Nanobody variants against the Rickettsia peacockii protein RPR_04990

A binder to this site on the UPF0235 protein RPR_04990 from Rickettsia peacockii faces a mixed surface. A helix presents acidic, aromatic and amide side chains close together, with polar loops beside it, so covering the rings also means accommodating groups that would otherwise bond to water. All structures and binding outcomes described here are computed predictions, not measurements.

The target sequence is: MDKFYNYNSSSHQALLSFKVKPNSKQNLISNFVIINNIPYLKLSIKAIPEQGKANEEIINYLAKEWKLSRSNIEIIKGHTHSLKTILIKNINEDYLNWIINSYIK

The starting nanobody sequence is: EVQLLESGGGEVQPGGSLRLSCAASGFTISTYMLSWYRQAPGKQREWVSVINEKGEARYAESVKGRFTISRDNAKNTLYLQMSSLRAEDTAVYYCTSFDPSDGTSASGNYYWGQGTLVTVKP

The predicted pose of the binder on its target:
């Protein structure tokens, strides 16, 4: 099983995998699900899956929920797909571990 | 100057216990997040546990139920109580400290110790 996140200690950046469900009742991060040995963090987003609306709401929600700057959050893969890779820049690894492990059951 | 000094490592039989300590000097730990990491020979460093300034703890899956992180702010010291030790727990263990007022910033006050070796005999 792969790690729940990839962290580069030289650049202070993390890669996280998300499984996004748009057009949901609420914005909610729940827990990890394993797909092909890769842990994906499940994320429900209220926005409809129209060009950029869901992706913008993902960034806004993560920024607010994790108290991160929006400019440090970037979707780098899966812009039009439910399985997304998100880059988080300028983040301390201990803080990231604190956040991520709150979603591991 | 600022230092974190780990101690309490040693050799132990499988199933045994050790208590690691991490003494801080040059700053007070009371407002810091504190962590343990470990690095086995030839392997990447991996996170073990973290405790926040309020005393709430999180653990890597591989150590849940066997390791307990704790802090004593009066003694300016972080602890890791390890039990039910296994051969795969053999590593150099490092403590770190991080000021959460810089919480999302990568370059905040972030200190590392020199490490203490834990060897679990085969």
């Amino acid at each position: 099983m792969d790690k729940f996140y990839n962290y580069n200690s030289s650049s202070h950046q993390a890669l996280l995998s998300f499984k996004v469900k748009p057009n949901s009742k609420q914005n909610l991060i729940s827990n990890f699900v394993i797909i092909n040995n890769i842990p994906y963090l499940k994320l429900s987003i209220k926005a409809i899956p129209e060009q950029g609306k869901a992706n913008e709401e993902i960034i806004n929600y993560l920024a607010k929920e994790w108290k991160l700057s929006r400019s440090n959050i970037e979707i780098i893969k899966g812009h039009t797909h439910s399985l997304k890779t998100i880059l988080i820049k300028n983040i301390n690894e201990d803080y990231l571990n604190w956040i991520i492990n709150s979603y591991i059951k | 100057e600022v230092q974190l000094l780990e101690s309490g490592g040693g050799e132990v039989q499988p199933g045994g216990s050790l208590r690691l300590s991490c003494a801080a000097s040059g700053f007070t730990i009371s407002t810091y997040m504190l962590s343990w990491y470990r690095q086995a020979p030839g392997k990447q460093r991996e996170w073990v546990s973290v405790i926040n300034e309020k005393g709430e703890a999180r653990y890597a899956e591989s150590v849940k139920g066997r390791f307990t992180i704790s802090r004593d702010n009066a003694k300016n010291t972080l602890y890791l109580q390890m039990s039910s030790l296994r051969a795969e727990d053999t590593a150099v263990y490092y403590c770190t400290s991080f000021d959460p007022s810089d919480g999302t910033s990568a370059s905040g006050n972030y200190y590392w110790g020199q490490g203490t070796l834990v060897t679990v005999k085969p």

Residues are numbered sequentially along each chain, not by an antibody scheme. At the start, the binder's CDR2 gathers around target W98, CDR1 and the framework meet the helix from target E93 to N101, and CDR3 reaches target D94, Y95 and the neighbouring loops. Each step is made on the best design so far and compared with it.

Step 1 makes M33I in CDR1, and the design is predicted to bind better. The methionine lies against target W98, whereas the isoleucine rests on target Y95, and binder Y110 gains a hydrogen bond to target D94. The branched hydrophobic side chain may seat this region more favourably on the helix. The edit is carried forward.

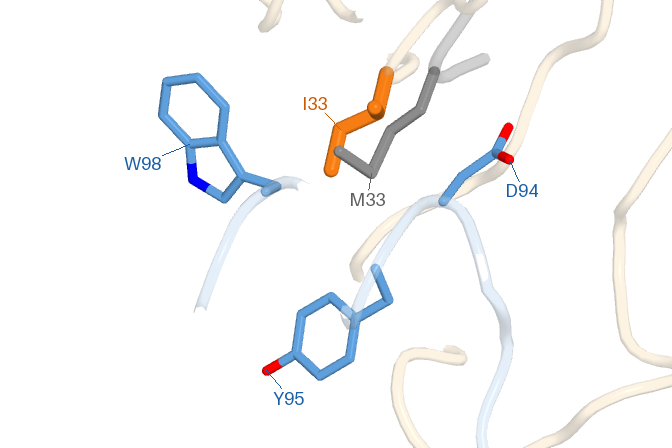
M33I, with the old side chain in gray, the new one in orange, and target D94, Y95 and W98 in blue. Only one of the repeated predictions is pictured each time, with dashes for its possible hydrogen bonds; the text counts only contacts that most of the models share.

Step 2 introduces R58Q in CDR2, and predicted binding is much weaker. The arginine hydrogen-bonds to the backbone of target W98 and lies along target W98, N101 and S102. The variant cannot be placed reliably on the target, so its contacts are unknown, but glutamine may be too short to span these residues. R58 stays.

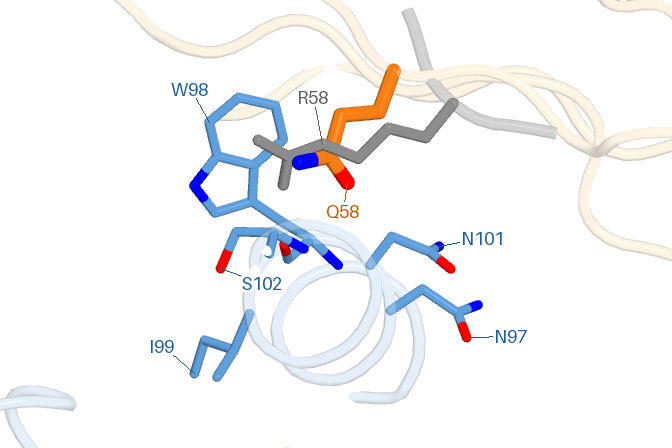
R58Q with target W98, N101 and S102.

In step 3, G103A in CDR3, predicted affinity falls sharply. The glycine only grazes target Y95, and the variant yields no dependable complex, so the contacts do not explain the loss. The loop may need a backbone shape or a tight clearance that only glycine allows. The edit is dropped.

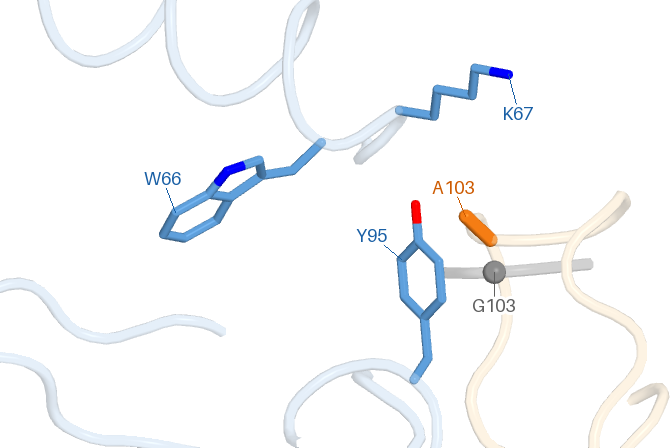
G103A with target W66, K67 and Y95.

Step 4 combines A106V and Y110K in CDR3, and the design is predicted to bind far worse. Binder A106 sits against target H12 and bonds through its backbone to target N90, while binder Y110 contacts target N92 and hydrogen-bonds to target D94. The variant's binding mode is uncertain. Crowding by valine or loss of the tyrosine could be responsible, and neither edit is kept.

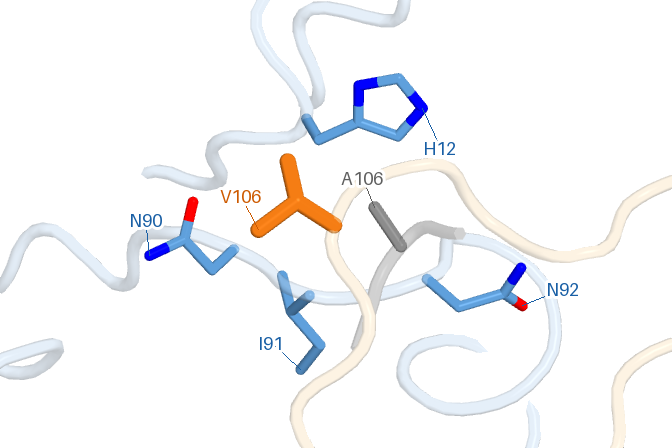
A106V with target H12, N90, I91 and N92.

With R58L in step 5, predicted binding is greatly reduced, and no reliable arrangement of the two chains emerges. Leucine offers hydrophobic surface, but its side chain cannot replace the hydrogen bond to the backbone of target W98. Since polar glutamine also fares badly, the position probably depends on arginine's combination of reach and a charged, hydrogen-bonding tip. R58 is retained.

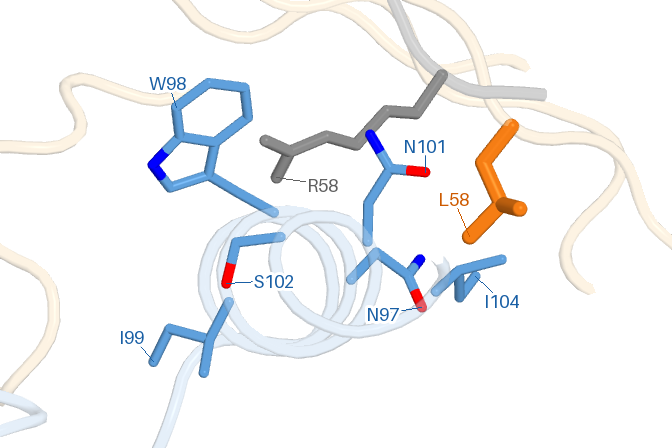
R58L with target W98, N101, S102 and I104.

Step 6 places S105H in CDR3, and predicted affinity falls steeply. The serine makes only marginal contact with target N90 and N92, so there is little direct interaction to lose. The variant has no well-defined position on the target, which leaves poor accommodation of the ring in this loop as a conjecture. The serine stays.

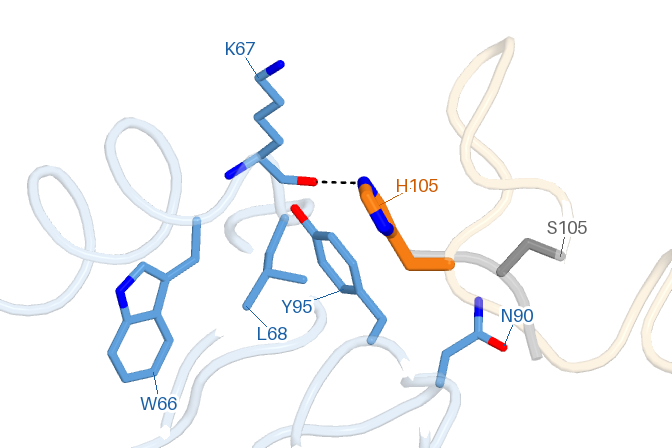
S105H with target K67, L68, N90 and Y95.

Step 7 pairs N52Y in CDR2 with F98I in CDR3, and predicted binding is far weaker. Beforehand, binder N52 rests on target W98, and binder F98 on target N92 and Y95. The new contacts cannot be determined. One edit adds bulk beside the tryptophan and the other removes a flat ring, and this step cannot separate their effects. Both are discarded.

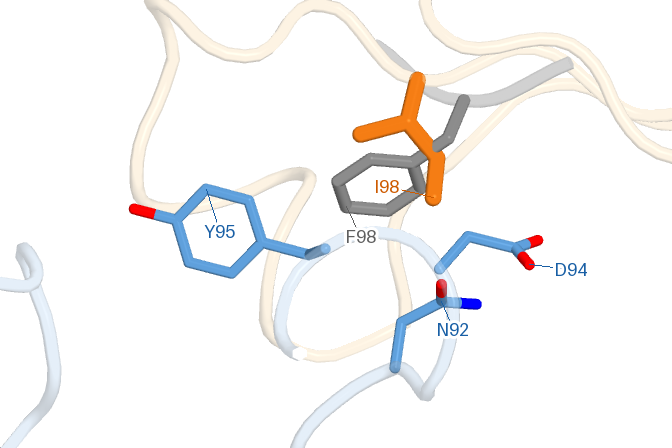
F98I with target N92, D94 and Y95.

Step 8 makes F98Q alone, and the design is predicted to bind much worse. A flexible amide replaces the ring that lies against target N92 and Y95, and the complex is no longer modelled with confidence. The loss could reflect either the phenylalanine's hydrophobicity or its shape. F98 remains.

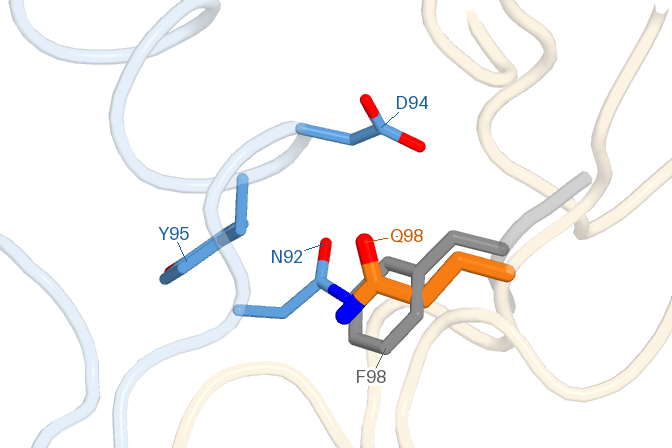
F98Q with target N92, D94 and Y95.

In step 9, F98L, predicted binding is strongly reduced. Leucine keeps a hydrophobic side chain at the position facing target N92 and Y95, yet it too gives no trustworthy complex. Together with the glutamine result, this suggests that the broad aromatic face matters more than hydrophobicity alone. The edit is not kept.

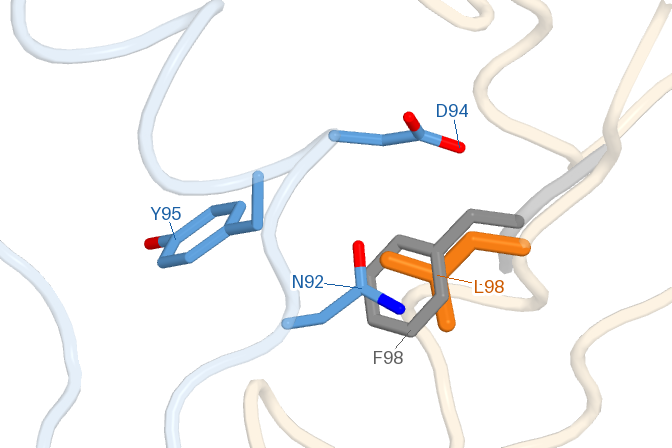
F98L with target N92, D94 and Y95.

Step 10 introduces S105R, and predicted affinity falls by a large margin. As with histidine, a larger residue replaces a serine that only brushes target N90 and N92, and the binder's placement becomes uncertain. The contacts offer no clear cause, although the loop in this design may tolerate bulk poorly. S105 is retained.

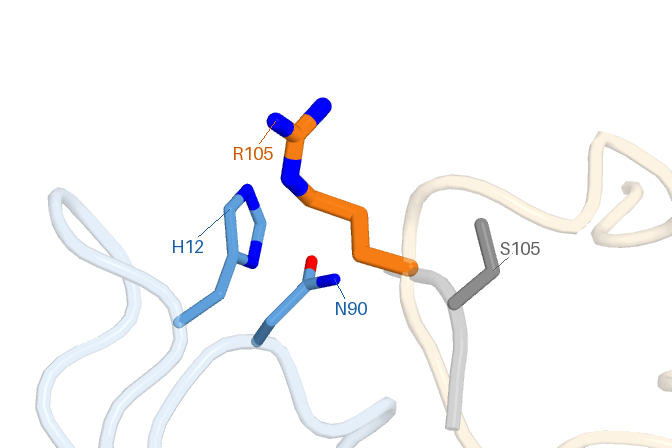
S105R with target H12 and N90.

Step 11 makes T104G in CDR3, and predicted binding is improved. The threonine leans on target L68, whereas the glycine forms a backbone-to-backbone hydrogen bond with target N92, and binder A106 gains one with target N90. Removing the branched side chain plausibly lets the two main chains pair, which would more than repay the lost packing. T104G joins M33I in the best design so far.

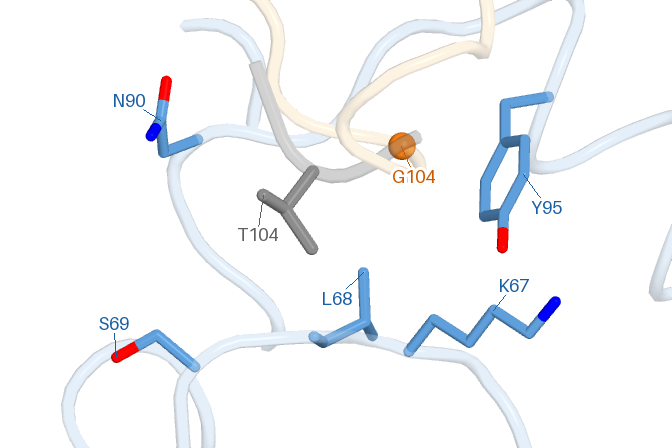
T104G with target K67, L68, N90 and Y95.

With S35K in CDR1 at step 12, the design is predicted to bind far worse. The serine hydrogen-bonds to target D94. Lysine might seem a good partner for that carboxylate, but the variant has no reliable bound structure. Several binder side chains converge on this aspartate, so there is probably little room for a long one. S35 stays.

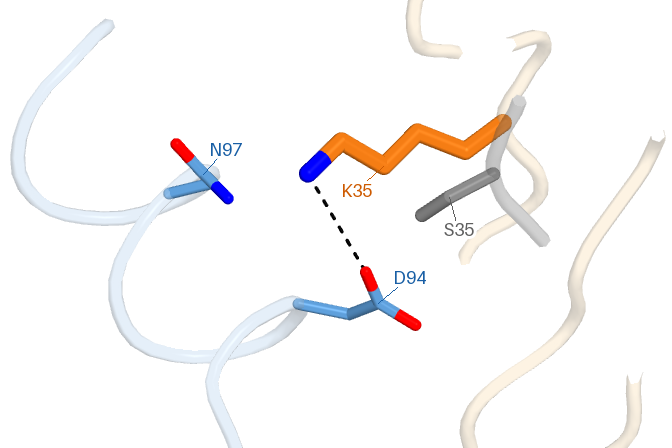
S35K with target D94 and N97.

Step 13 combines I33L and F98Y, and predicted affinity rises. By this stage binder I33 only skims target D94 and Y95, whereas leucine settles against both target Y95 and W98. Binder Y98 keeps the ring's contacts with target N92 and Y95 and adds target D94, and binder P100 now also meets target Y95. Fuller coverage of the aromatic patch is a likely explanation, though neither edit can be credited alone. Both are carried forward.

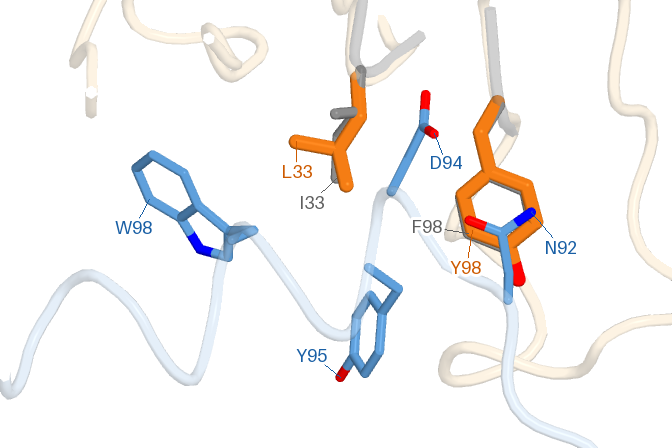
I33L and F98Y with target N92, D94, Y95 and W98.

Step 14 applies S35K to this updated design, and predicted binding is much weaker. This time the lysine can be placed, forming a salt bridge with target D94 and a hydrogen bond with target N97. However, binder L33 loses its packing against target Y95, as does binder Y37 against target E93. The long side chain appears to gain its own interactions at the expense of its neighbours, and the edit is rejected.

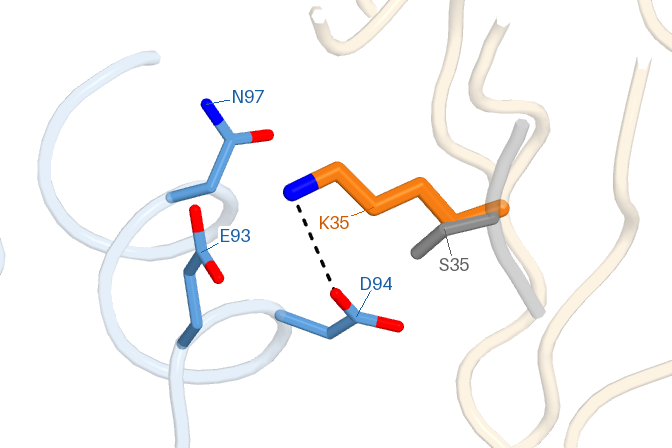
S35K with target E93, D94 and N97.

In step 15, L33R, predicted affinity falls sharply. The leucine covers target Y95 and W98, and with arginine the binder has no convincing placement. Methionine, isoleucine and leucine are all accommodated here, which suggests that a long, charged side chain is hard to bury against these rings. L33 is kept.

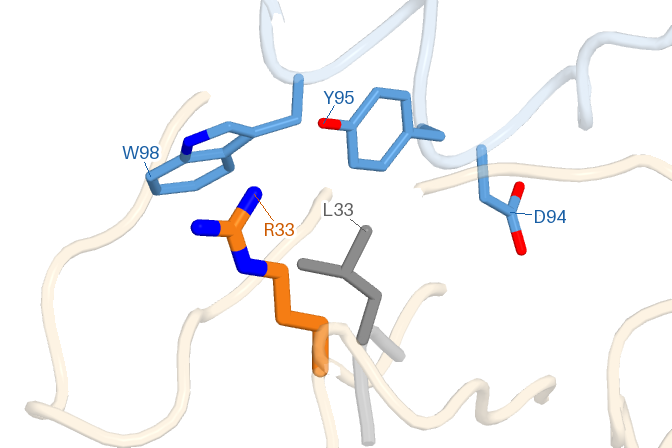
L33R with target D94, Y95 and W98.

Step 16 makes S107N in CDR3, and predicted binding is essentially unchanged. Serine and asparagine both make only glancing contact with target N90, as would fit a peripheral position where one small polar residue serves as well as another. The best design so far keeps S107.

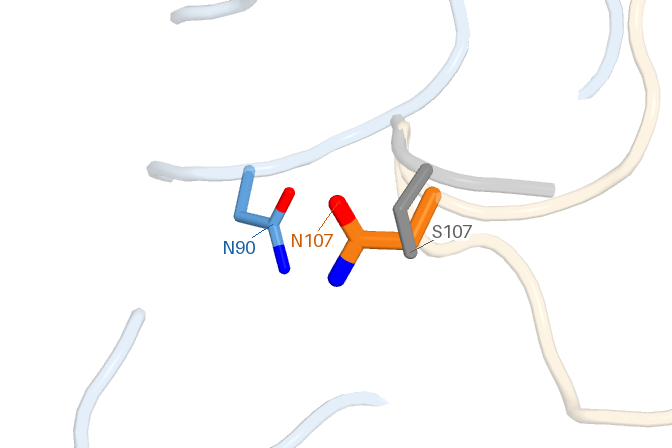
S107N with target N90.

Step 17 returns to S105R, and predicted affinity stays about the same. The serine now hydrogen-bonds to target N90, and arginine exchanges that bond for slight contact with target N90 and N92. The contrast with step 10 shows that an edit's effect depends on the surrounding sequence. The backbone pairing that comes with T104G may steady the loop, although binder positions 33 and 98 also differ. The edit is not adopted.

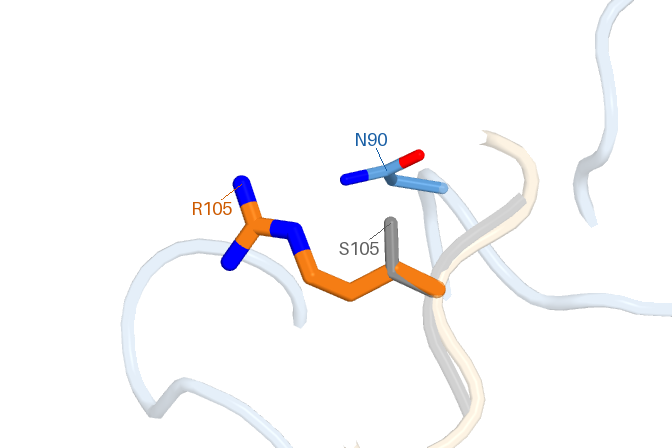
S105R with target N90.

Step 18 combines N52D and S105W, and the design is predicted to bind much worse. Binder D52 still lies against target W98, while the new tryptophan loses the serine's hydrogen bond to target N90 and scarcely reaches target N90 and N92. Arginine gives up the same bond without evident cost, so that loss is unlikely to be the whole cause. A charge beside target W98 or the bulk of binder W105 could be responsible. Neither edit is kept.

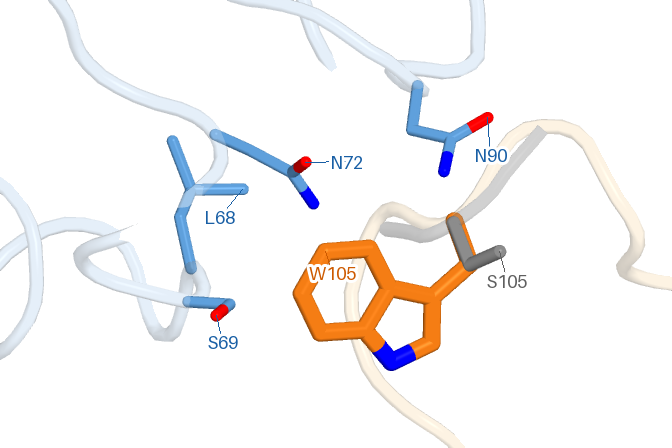
S105W with target L68, S69, N72 and N90.

Step 19 pairs T96K with Y98Q in CDR3, and predicted binding is greatly reduced. Binder T96 hydrogen-bonds to target D94, and binder Y98 covers target N92, D94 and Y95, but the variant is too uncertain to assign contacts. Given step 8, losing the ring may be enough to account for the result, so the lysine's contribution is unresolved. Both edits are dropped.

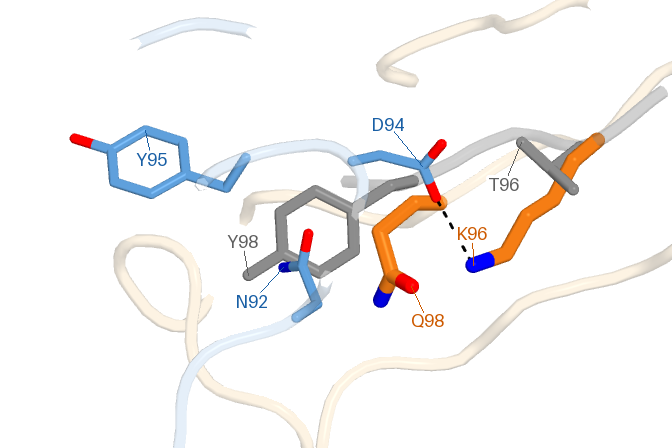
T96K and Y98Q with target N92, D94 and Y95.

The best design overall is the one from step 13. It differs from the start by M33L, F98Y and T104G, is predicted to bind far better, and has a confidently modelled interface.

Its sequence is: EVQLLESGGGEVQPGGSLRLSCAASGFTISTYLLSWYRQAPGKQREWVSVINEKGEARYAESVKGRFTISRDNAKNTLYLQMSSLRAEDTAVYYCTSYDPSDGGSASGNYYWGQGTLVTVKP

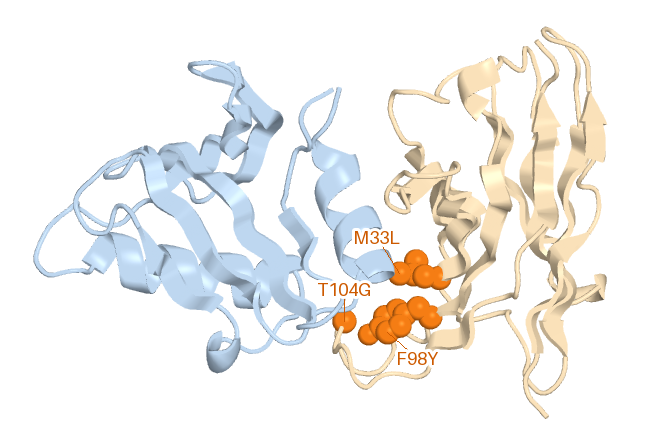
The whole final complex, with the target in pale blue, the binder in pale orange, and the side chains that differ from the start as orange spheres.

The predictions favour a binder that covers target Y95 and W98 while surrounding target D94 with neutral hydrogen-bond donors. For the rings, this means an aliphatic residue at binder position 33 and an aromatic one at 98, with leucine and tyrosine the best pair tried. Binder V50, N52 and E56 also lie against target W98, and binder R58 reaches its backbone. Target D94 accepts hydrogen bonds from binder S35, Y37, T96 and Y110. In the framework, binder R45 forms a salt bridge with target E93 and binder W47 covers target N97 and N101, although no step tests either. In CDR3, the predictions favour glycine at 103 and 104, with the main chain of G104 and A106 pairing with target N92 and N90.

The predictions argue against lysine at binder position 35, even when it forms a salt bridge, and against arginine at 33, loss of the ring at 98, or shortening R58 to glutamine or leucine. Binder position 107 tolerates asparagine, while serine is the safest choice at 105, where tolerance of a larger residue depends on the rest of the design.